# Substitutions in a minibinder against UPF0225 protein DR71_449

The target was the UPF0225 protein DR71_449 from Corynebacterium.

Target sequence: MGRQLRENSAVTEAGLGTGNGARAGSGNAFFARARVTDSDLCPCGGGLYGQCCGPLHRGEREALTAAELMAARYSAYAAHEVDYIWRTWHPRYRPEVINVDDGVEWEGLTIINTVDGGEDDREGIVEFEAAFHDHDGVGTMHERSRFVRRARRWVYVDGEVTYS

Starting binder: GITITLRPVPSLAPSAAEARALRRRILRVLPRAPRALRRILRAILRALDEQEARGLPESAPGDGKTARVRAGNRLVEARVEDDQ

Co-folded model of the target and the binder:
């Protein structure tokens, strides 16, 4: 029974080596009530949550493209949908802990570019930028993220992240 | 301004020389960094401390701006730029 799982490094807690558009927060994967309801605007900017990323988070349908998966993962970080983040992460690349409760508020998503990642592709790259703030200030995260189709489903692999 | 880049790398081992150089750079940059970036810089410092406790090989110094940093089961290259 090990002493604790917090030996996952401080780097993971600060979001170093994070996936798809969000920083990892505290070590607590538990979350209370839903942060986003179907009648709210979806954090990704694609319309109402219930007609945008909500169905993907609930497993009612799958992302058709890498860009759609990336937007849904961004929304999952903002909505604290930890199960979605975890199950859409390539198993060989996912961190041991995903932390969404870190005091970061995501303020917008801009997709900059895509390479492949269409409905018939097996690999894709999505480059995006996300604005955020926390009680320490405002910042911008840029990521060039890799996606692959695995068992006919898009999953996130890893990405190069730049904070400024 | 200050930027922090984290890039996944395949399997190159961390280096004590790179770690010391990046630590010195982070300590110089930290007082001037925007507050939101300071938390990320301190997380890199903690990861460098954890690596050092495990013992690292010496190697030739790099550019003083980058180091391989182990984050749990992942290895990333951390780079800190200060472009005014």
């Amino acid at each position: 029974m090990g002493r604790q799982l917090r030996e996952n490094s401080a780097v993971t807690e600060a979001g170093l080596g994070t996936g798809n558009g969000a920083r990892a927060g505290s070590g607590n994967a538990f979350f209370a009530r839903a942060r986003v309801t179907d009648s709210d605007l979806c954090p990704c900017g694609g319309g109402l949550y219930g007609q945008c990323c909500g169905p993907l988070h609930r497993g009612e349908r799958e992302a058709l493209t890498a860009a759609e998966l990336m937007a849904a993962r961004y929304s999952a970080y903002a909505a604290h949908e930890v199960d979605y983040i975890w199950r859409t992460w390539h198993p060989r690349y996912r961190p041991e802990v995903i932390n969404v409760d870190d005091g970061v508020e995501w303020e917008g998503l801009t997709i900059i570019n895509t390479v492949d990642g269409g409905e018939d592709d097996r690999e894709g790259i999505v480059e995006f930028e996300a604005a955020f703030h926390d009680h320490d200030g405002v910042g911008t995260m840029h990521e060039r993220s890799r996606f692959v189709r695995r068992a006919r489903r898009w999953v996130y692999v890893d990405g190069e992240v730049t904070y400024s | 301004g200050i930027t922090i880049t984290l890039r996944p790398v395949p399997s190159l081992a961390p280096s004590a020389a790179e770690a010391r150089a990046l630590r010195r750079r982070i300590l110089r940059v930290l007082p001037r960094a925007p507050r939101a970036l300071r938390r990320i810089l301190r997380a890199i410092l903690r990861a460098l401390d954890e690596q050092e406790a495990r013992g690292l090989p010496e190697s030739a110094p790099g550019d003083g701006k980058t180091a391989r940093v182990r984050a749990g089961n992942r290895l990333v290259e951390a780079r800190v730029e200060d472009d005014q």

Nothing was measured at the bench: every structure and every outcome below is a computational prediction.

## T5->F/R39->Y/A47->L/R74->W

The mutant carrying T5->F/R39->Y/A47->L/R74->W was predicted to bind far worse than its parent, the starting design. In the parent, T5 on the first strand had hydrogen-bonded to target T162, and R39 on the second helix had formed a salt bridge with target D134. Binder A47 and R74 only grazed the target. The mutant could not be placed reliably, so the blame cannot be divided.

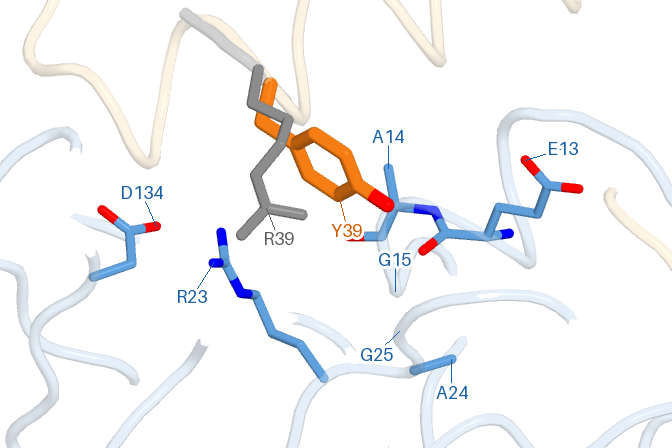
R39->Y overlaid on the parent's pose near target A14 and D134, with the old side chain gray, the new one orange and target residues blue. Here and below, any dashes link polar atoms that lie close in one sampled model; some don't hold up in repeat predictions, and the text doesn't count them.

## A36->G/G72->F

For A36->G/G72->F, modelled binding worsened greatly, and no convincing complex emerged. Binder A36, in the second helix, had rested against target G137, while G72 lay in a loop without steady contact. Putting glycine into a helix or taking it out of a loop can unsettle a fold, and either might have mattered.

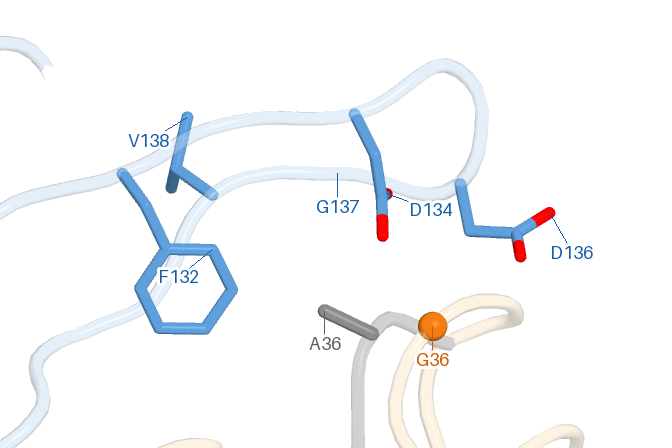
A36->G overlaid on the parent's pose near target D136 and G137.

## I4->F/L6->H

Swapped into the parent, I4->F/L6->H severely impaired predicted binding. Binder I4 and L6 had paired with a target strand through main-chain hydrogen bonds to Y163 and V161, and L6 also lay against target L16. The mutant had no dependable placement; perhaps the rings fitted poorly beside the paired strands.

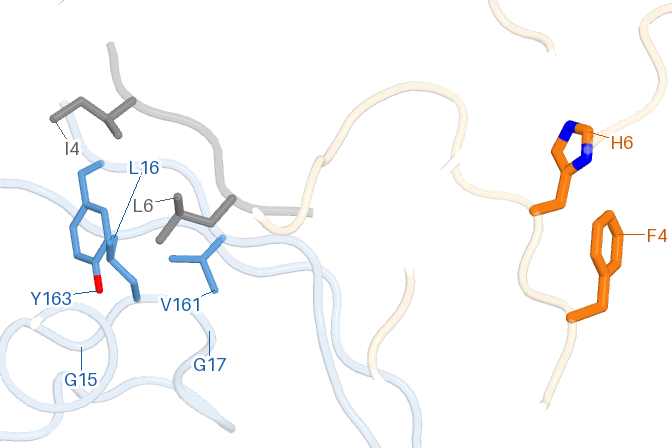
I4->F/L6->H overlaid on the parent's pose near target L16, V161 and Y163.

## T3->I/L6->V/R7->K/R70->Q

Predicted affinity after T3->I/L6->V/R7->K/R70->Q was reduced. Binder V6 kept the backbone bond to target V161 but lost target L16, plausibly because valine is shorter. The contacts of binder positions 3 and 7 were unchanged, and position 70 still made none. The binder also moved, separating its A36 from target G137 and its R39 from target D134.

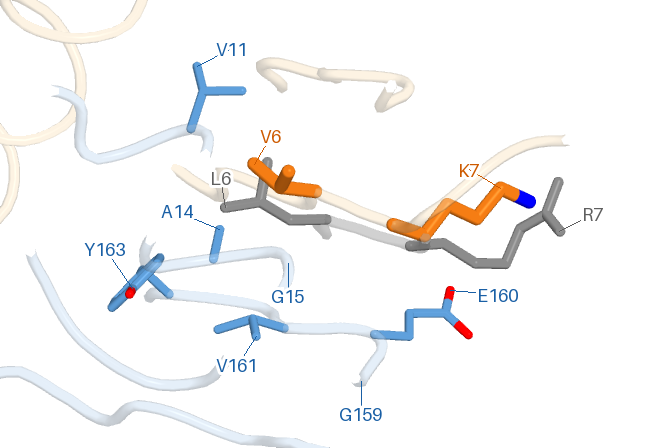
L6->V/R7->K near target E160, V161 and Y163.

## R39->E

With R39->E alone, the binder fell far below the parent in predicted binding and had no credible docking position. Its arginine had paired with target D134, so repulsion between the new glutamate and this acidic part of the target is a likely explanation.

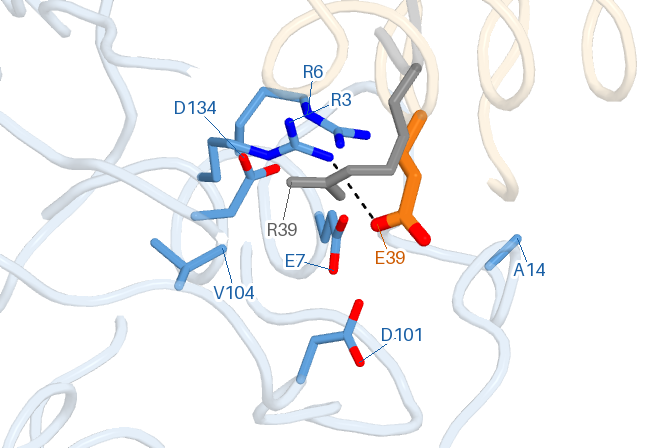
R39->E near target V104 and D134.

## P8->A/R39->Y/I44->T/R74->H

The consequence of P8->A/R39->Y/I44->T/R74->H was much weaker computed binding. Binder P8 had sat against target D158 and G159, whereas alanine only skimmed G159. On the helix, Y39 lost the bridge to target D134 and T44 lost target L16, while H74 remained peripheral. The binder resettled with L6 and V76 against target V11, which apparently did not compensate.

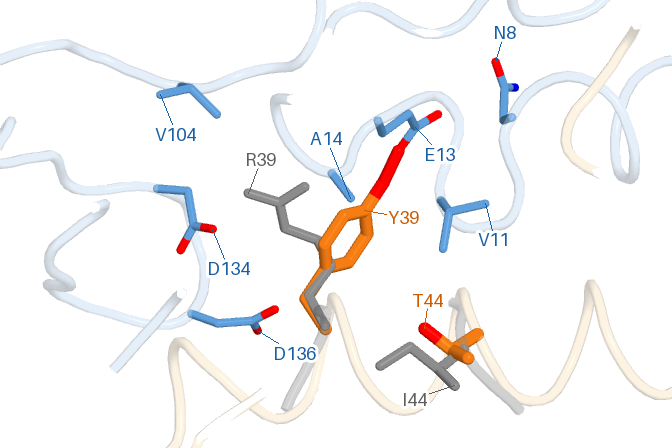
R39->Y/I44->T near target N8, V11 and D134.

## L6->E/R7->N

Introducing L6->E/R7->N sharply lowered predicted binding and left the complex undefined. Binder L6 had offered a hydrophobic side chain to target L16, and R7 had lain along target E160. Charge in the leucine's place and the loss of a base beside an acid could both have been costly.

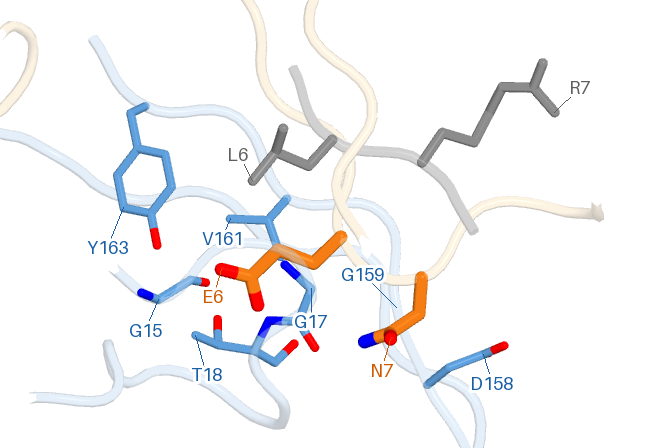
L6->E/R7->N overlaid on the parent's pose near target G159, V161 and Y163.

## I4->S/P8->E/R39->F/R46->P

Expected affinity after I4->S/P8->E/R39->F/R46->P was far lower, with no trustworthy complex. Binder position 4 lost a strand-favoring residue, position 8 brought an acid toward target D158, and position 39 lost its charge. Proline may also have distorted the helix at position 46, which had only brushed target A10.

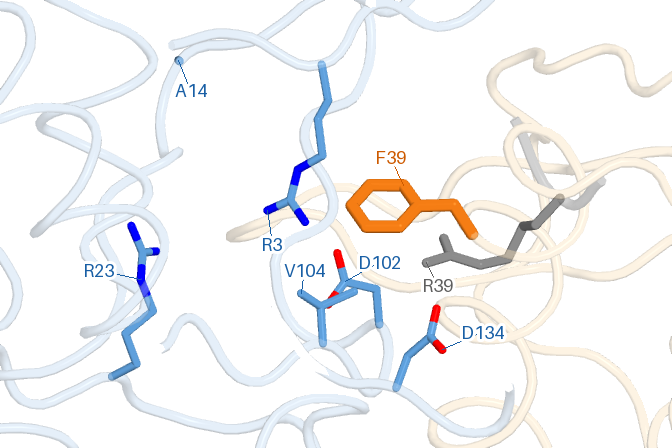
R39->F near target D102, V104 and D134.

## A43->E

The binder carrying A43->E outperformed the parent in predicted binding and became the new parent. A43, on the second helix, had rested on target A14; the glutamate lightly touched target L5 and R6. In the rearranged complex, binder P8 gained target E160, while A36 left target G137 and R39 lost its bridge to target D134. That bridge was therefore dispensable. Attraction to target R6 may have helped, but the contacts do not clearly explain the gain.

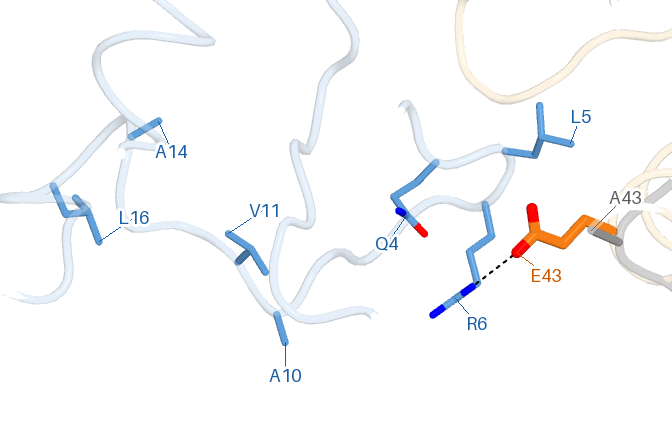
A43->E near target L5, R6 and A14.

## T3->S/S59->G/N73->R/V76->F

With T3->S/S59->G/N73->R/V76->F, modelled binding improved, and all four substitutions were carried forward. The binder moved again, and F76 on its third strand made a new hydrophobic contact with target L5. In the neighboring loop, R73 traded the asparagine's hydrogen bond to the backbone of target R94 for light contact with P91, R94, P95 and E96. Binder S3 stayed marginal and G59 stayed clear of the target. No single substitution can take the credit.

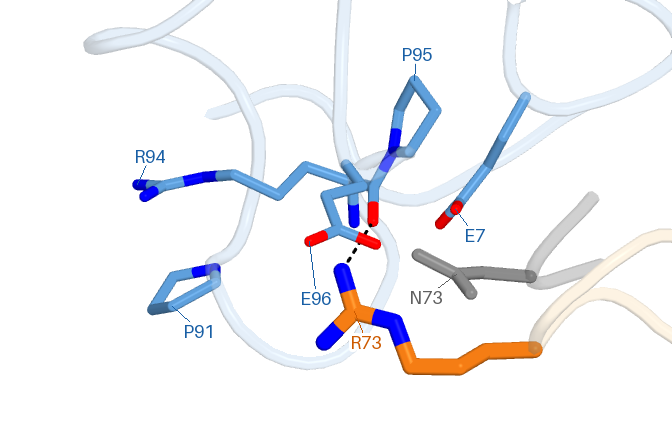
N73->R near target P91, R94, P95 and E96.

## I44->R

Placed in this parent, I44->R badly damaged predicted binding, and the mutant could not be docked with confidence. Binder I44 had only grazed target L5, so lost contact explains little. A long, charged side chain may have disturbed the helix's packing or been unwelcome near that leucine.

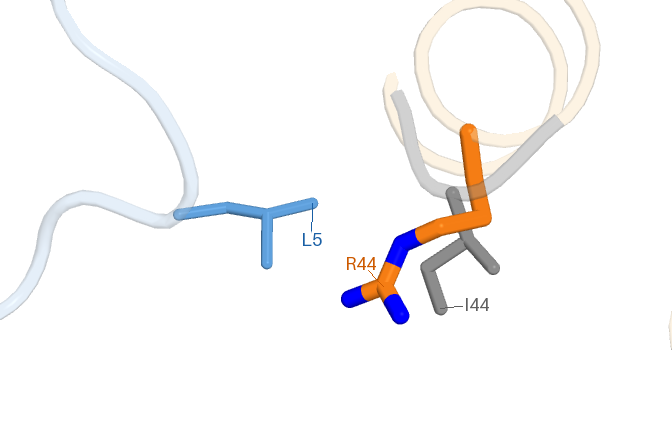
I44->R overlaid on the parent's pose near target L5.

## L6->P/R39->V

Computed affinity after L6->P/R39->V dropped steeply, leaving no reliable complex. Binder L6 had contacted target L5 and paired with target V161, and proline, lacking an amide hydrogen, probably disrupted the strand pairing. Binder R39 had been close to the like-charged target R3, but any relief from removing it could not be seen.

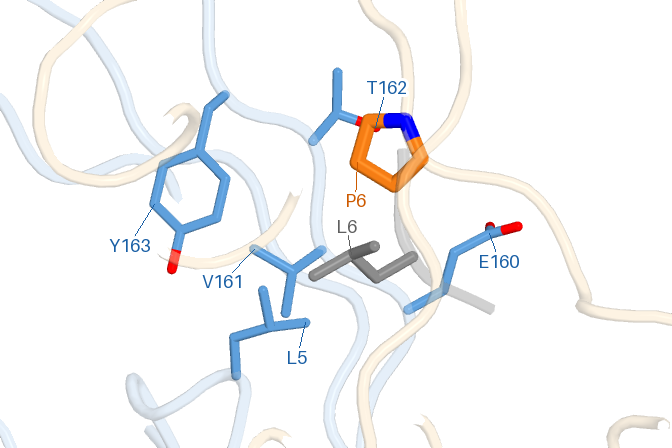
L6->P overlaid on the parent's pose near target L5 and V161.

## R7->K/A36->K

The R7->K/A36->K mutant surpassed the parent in predicted binding and replaced it. Binder K7 lay along target E160 as the arginine had. A36 had by now been resting on target F132; K36 kept that contact, added V104 and Y163, formed a salt bridge with D102 and made a backbone hydrogen bond to D134. Lysine seems well suited here, with a hydrocarbon stem for the nonpolar residues and a charged tip for the acid, although it was not tested alone. As the binder adjusted, its R74 gained target P95 and its L6 left target L5.

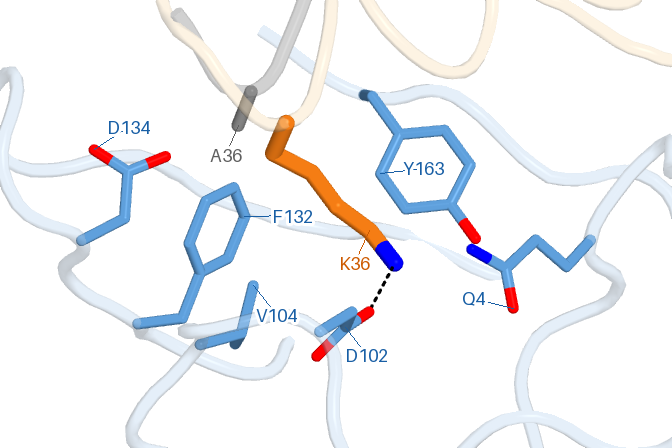
A36->K near target D102, V104, F132, D134 and Y163.

## R35->T

For R35->T, predicted binding held about level, and the parent was retained. Binder R35, on the second helix, had leaned on target H135 and D136. Threonine gave up that packing but kept the backbone hydrogen bond to D136 and added another hydrogen bond to it, apparently an even exchange.

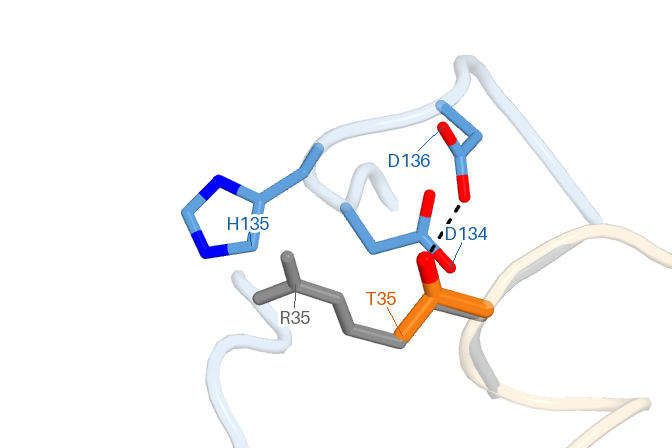
R35->T near target H135 and D136.

## K36->R/G62->P

Swapped in together, K36->R/G62->P greatly weakened modelled binding. Binder R36 still touched target F132 but bridged to D134 instead of D102 and lost V104 and Y163. The displaced binder also lost contacts from R35 to target H135, R38 to target D136 and R74 to target P95, and its R46 approached the like-charged target R6. Positive charge alone seemed insufficient, though P62, in a loop without target contact, may have strained the fold.

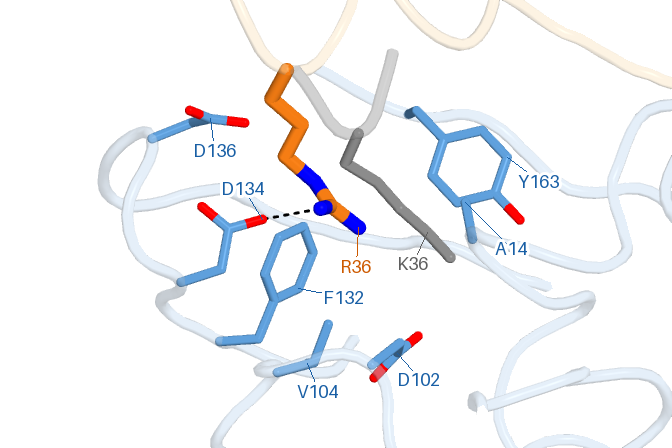
K36->R near target D102, F132, D134 and Y163.

## I2->L/S3->R/K36->N/R38->A

Predicted affinity after I2->L/S3->R/K36->N/R38->A was lower. The short N36 only skimmed target F132 and its surroundings, losing the bridge to target D102, and A38 could not keep the arginine's bridge to target D136. On the first strand, L2 stayed marginal and position 3 switched from target S164 to T162. The binder repositioned so that its R39 paired with target D134 and D136, but R35 and R74 lost contacts.

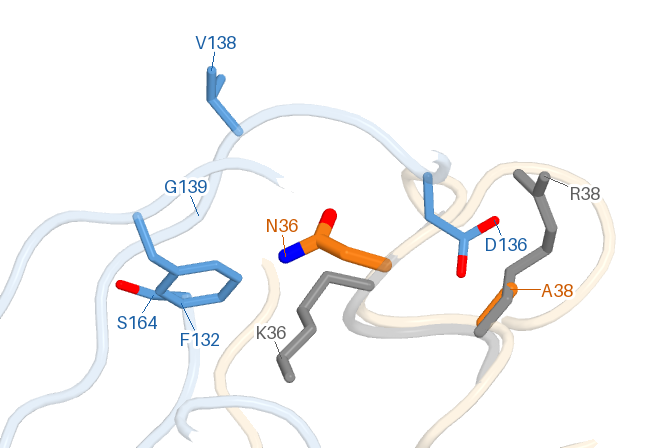
K36->N/R38->A near target F132 and D136, with the parent overlaid on the new pose.

## K36->Y/L37->W

The binder carrying K36->Y/L37->W fell far short of the parent in predicted binding. Y36 preserved the lysine's packing and backbone bond but could not form a salt bridge with target D102. W37 spread beyond target Y163 to F132, G139 and S164, while binder R35 lost its packing against target H135 and D136. Extra aromatic contact apparently could not replace the charge pair, or the tryptophan crowded the site.

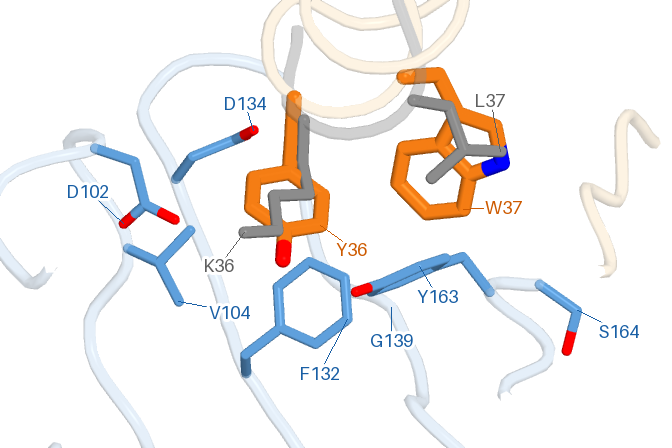
K36->Y/L37->W near target D102, F132 and Y163.

## The final design

The best design carried T3->S/R7->K/A36->K/A43->E/S59->G/N73->R/V76->F. It was predicted to bind far better than the starting binder, with a confidently modelled interface.

Final binder: GISITLKPVPSLAPSAAEARALRRRILRVLPRAPRKLRRILREILRALDEQEARGLPEGAPGDGKTARVRAGRRLFEARVEDDQ

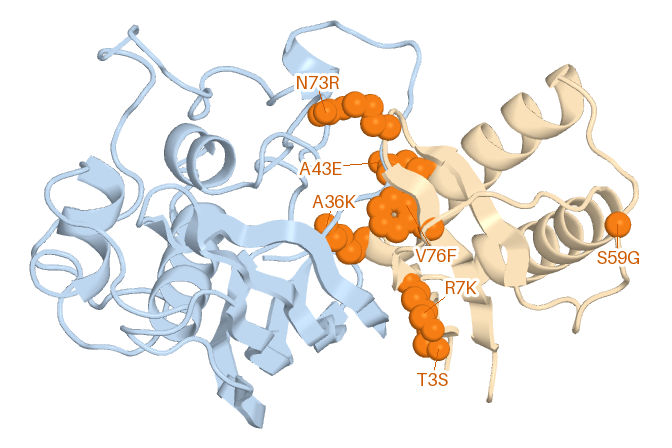
The final complex, with the target pale blue, the binder pale orange and the side chains that differ from the start as orange spheres.

## What this target wants

The predictions favor a binder strand paired through I4 and L6 with target Y163 and V161. Alongside, binder T5 hydrogen-bonded to target T162, a long basic residue at position 7 lay along target E160, and P8 covered target D158 to E160. Every mutant that replaced L6 fared worse, though always with other substitutions present.

On the helix, they favor lysine at position 36, reaching across target V104, F132 and Y163 to D102. Hydrophobic binder residues L37 and I40 met target Y163, R38 paired with target D136, and R39 lay against target D102. Position 35 accepted arginine or threonine, and glutamate beat alanine at position 43. Farther along the binder, R73 hydrogen-bonded to the backbone of target P91 and R94, and R74 rested against target Y93 and P95.

The clearest things to avoid, each tested alone, were glutamate at binder position 39 and arginine at position 44. Less directly, the predictions argue against proline or an acid at position 6, and against trading K36 for arginine, asparagine or tyrosine.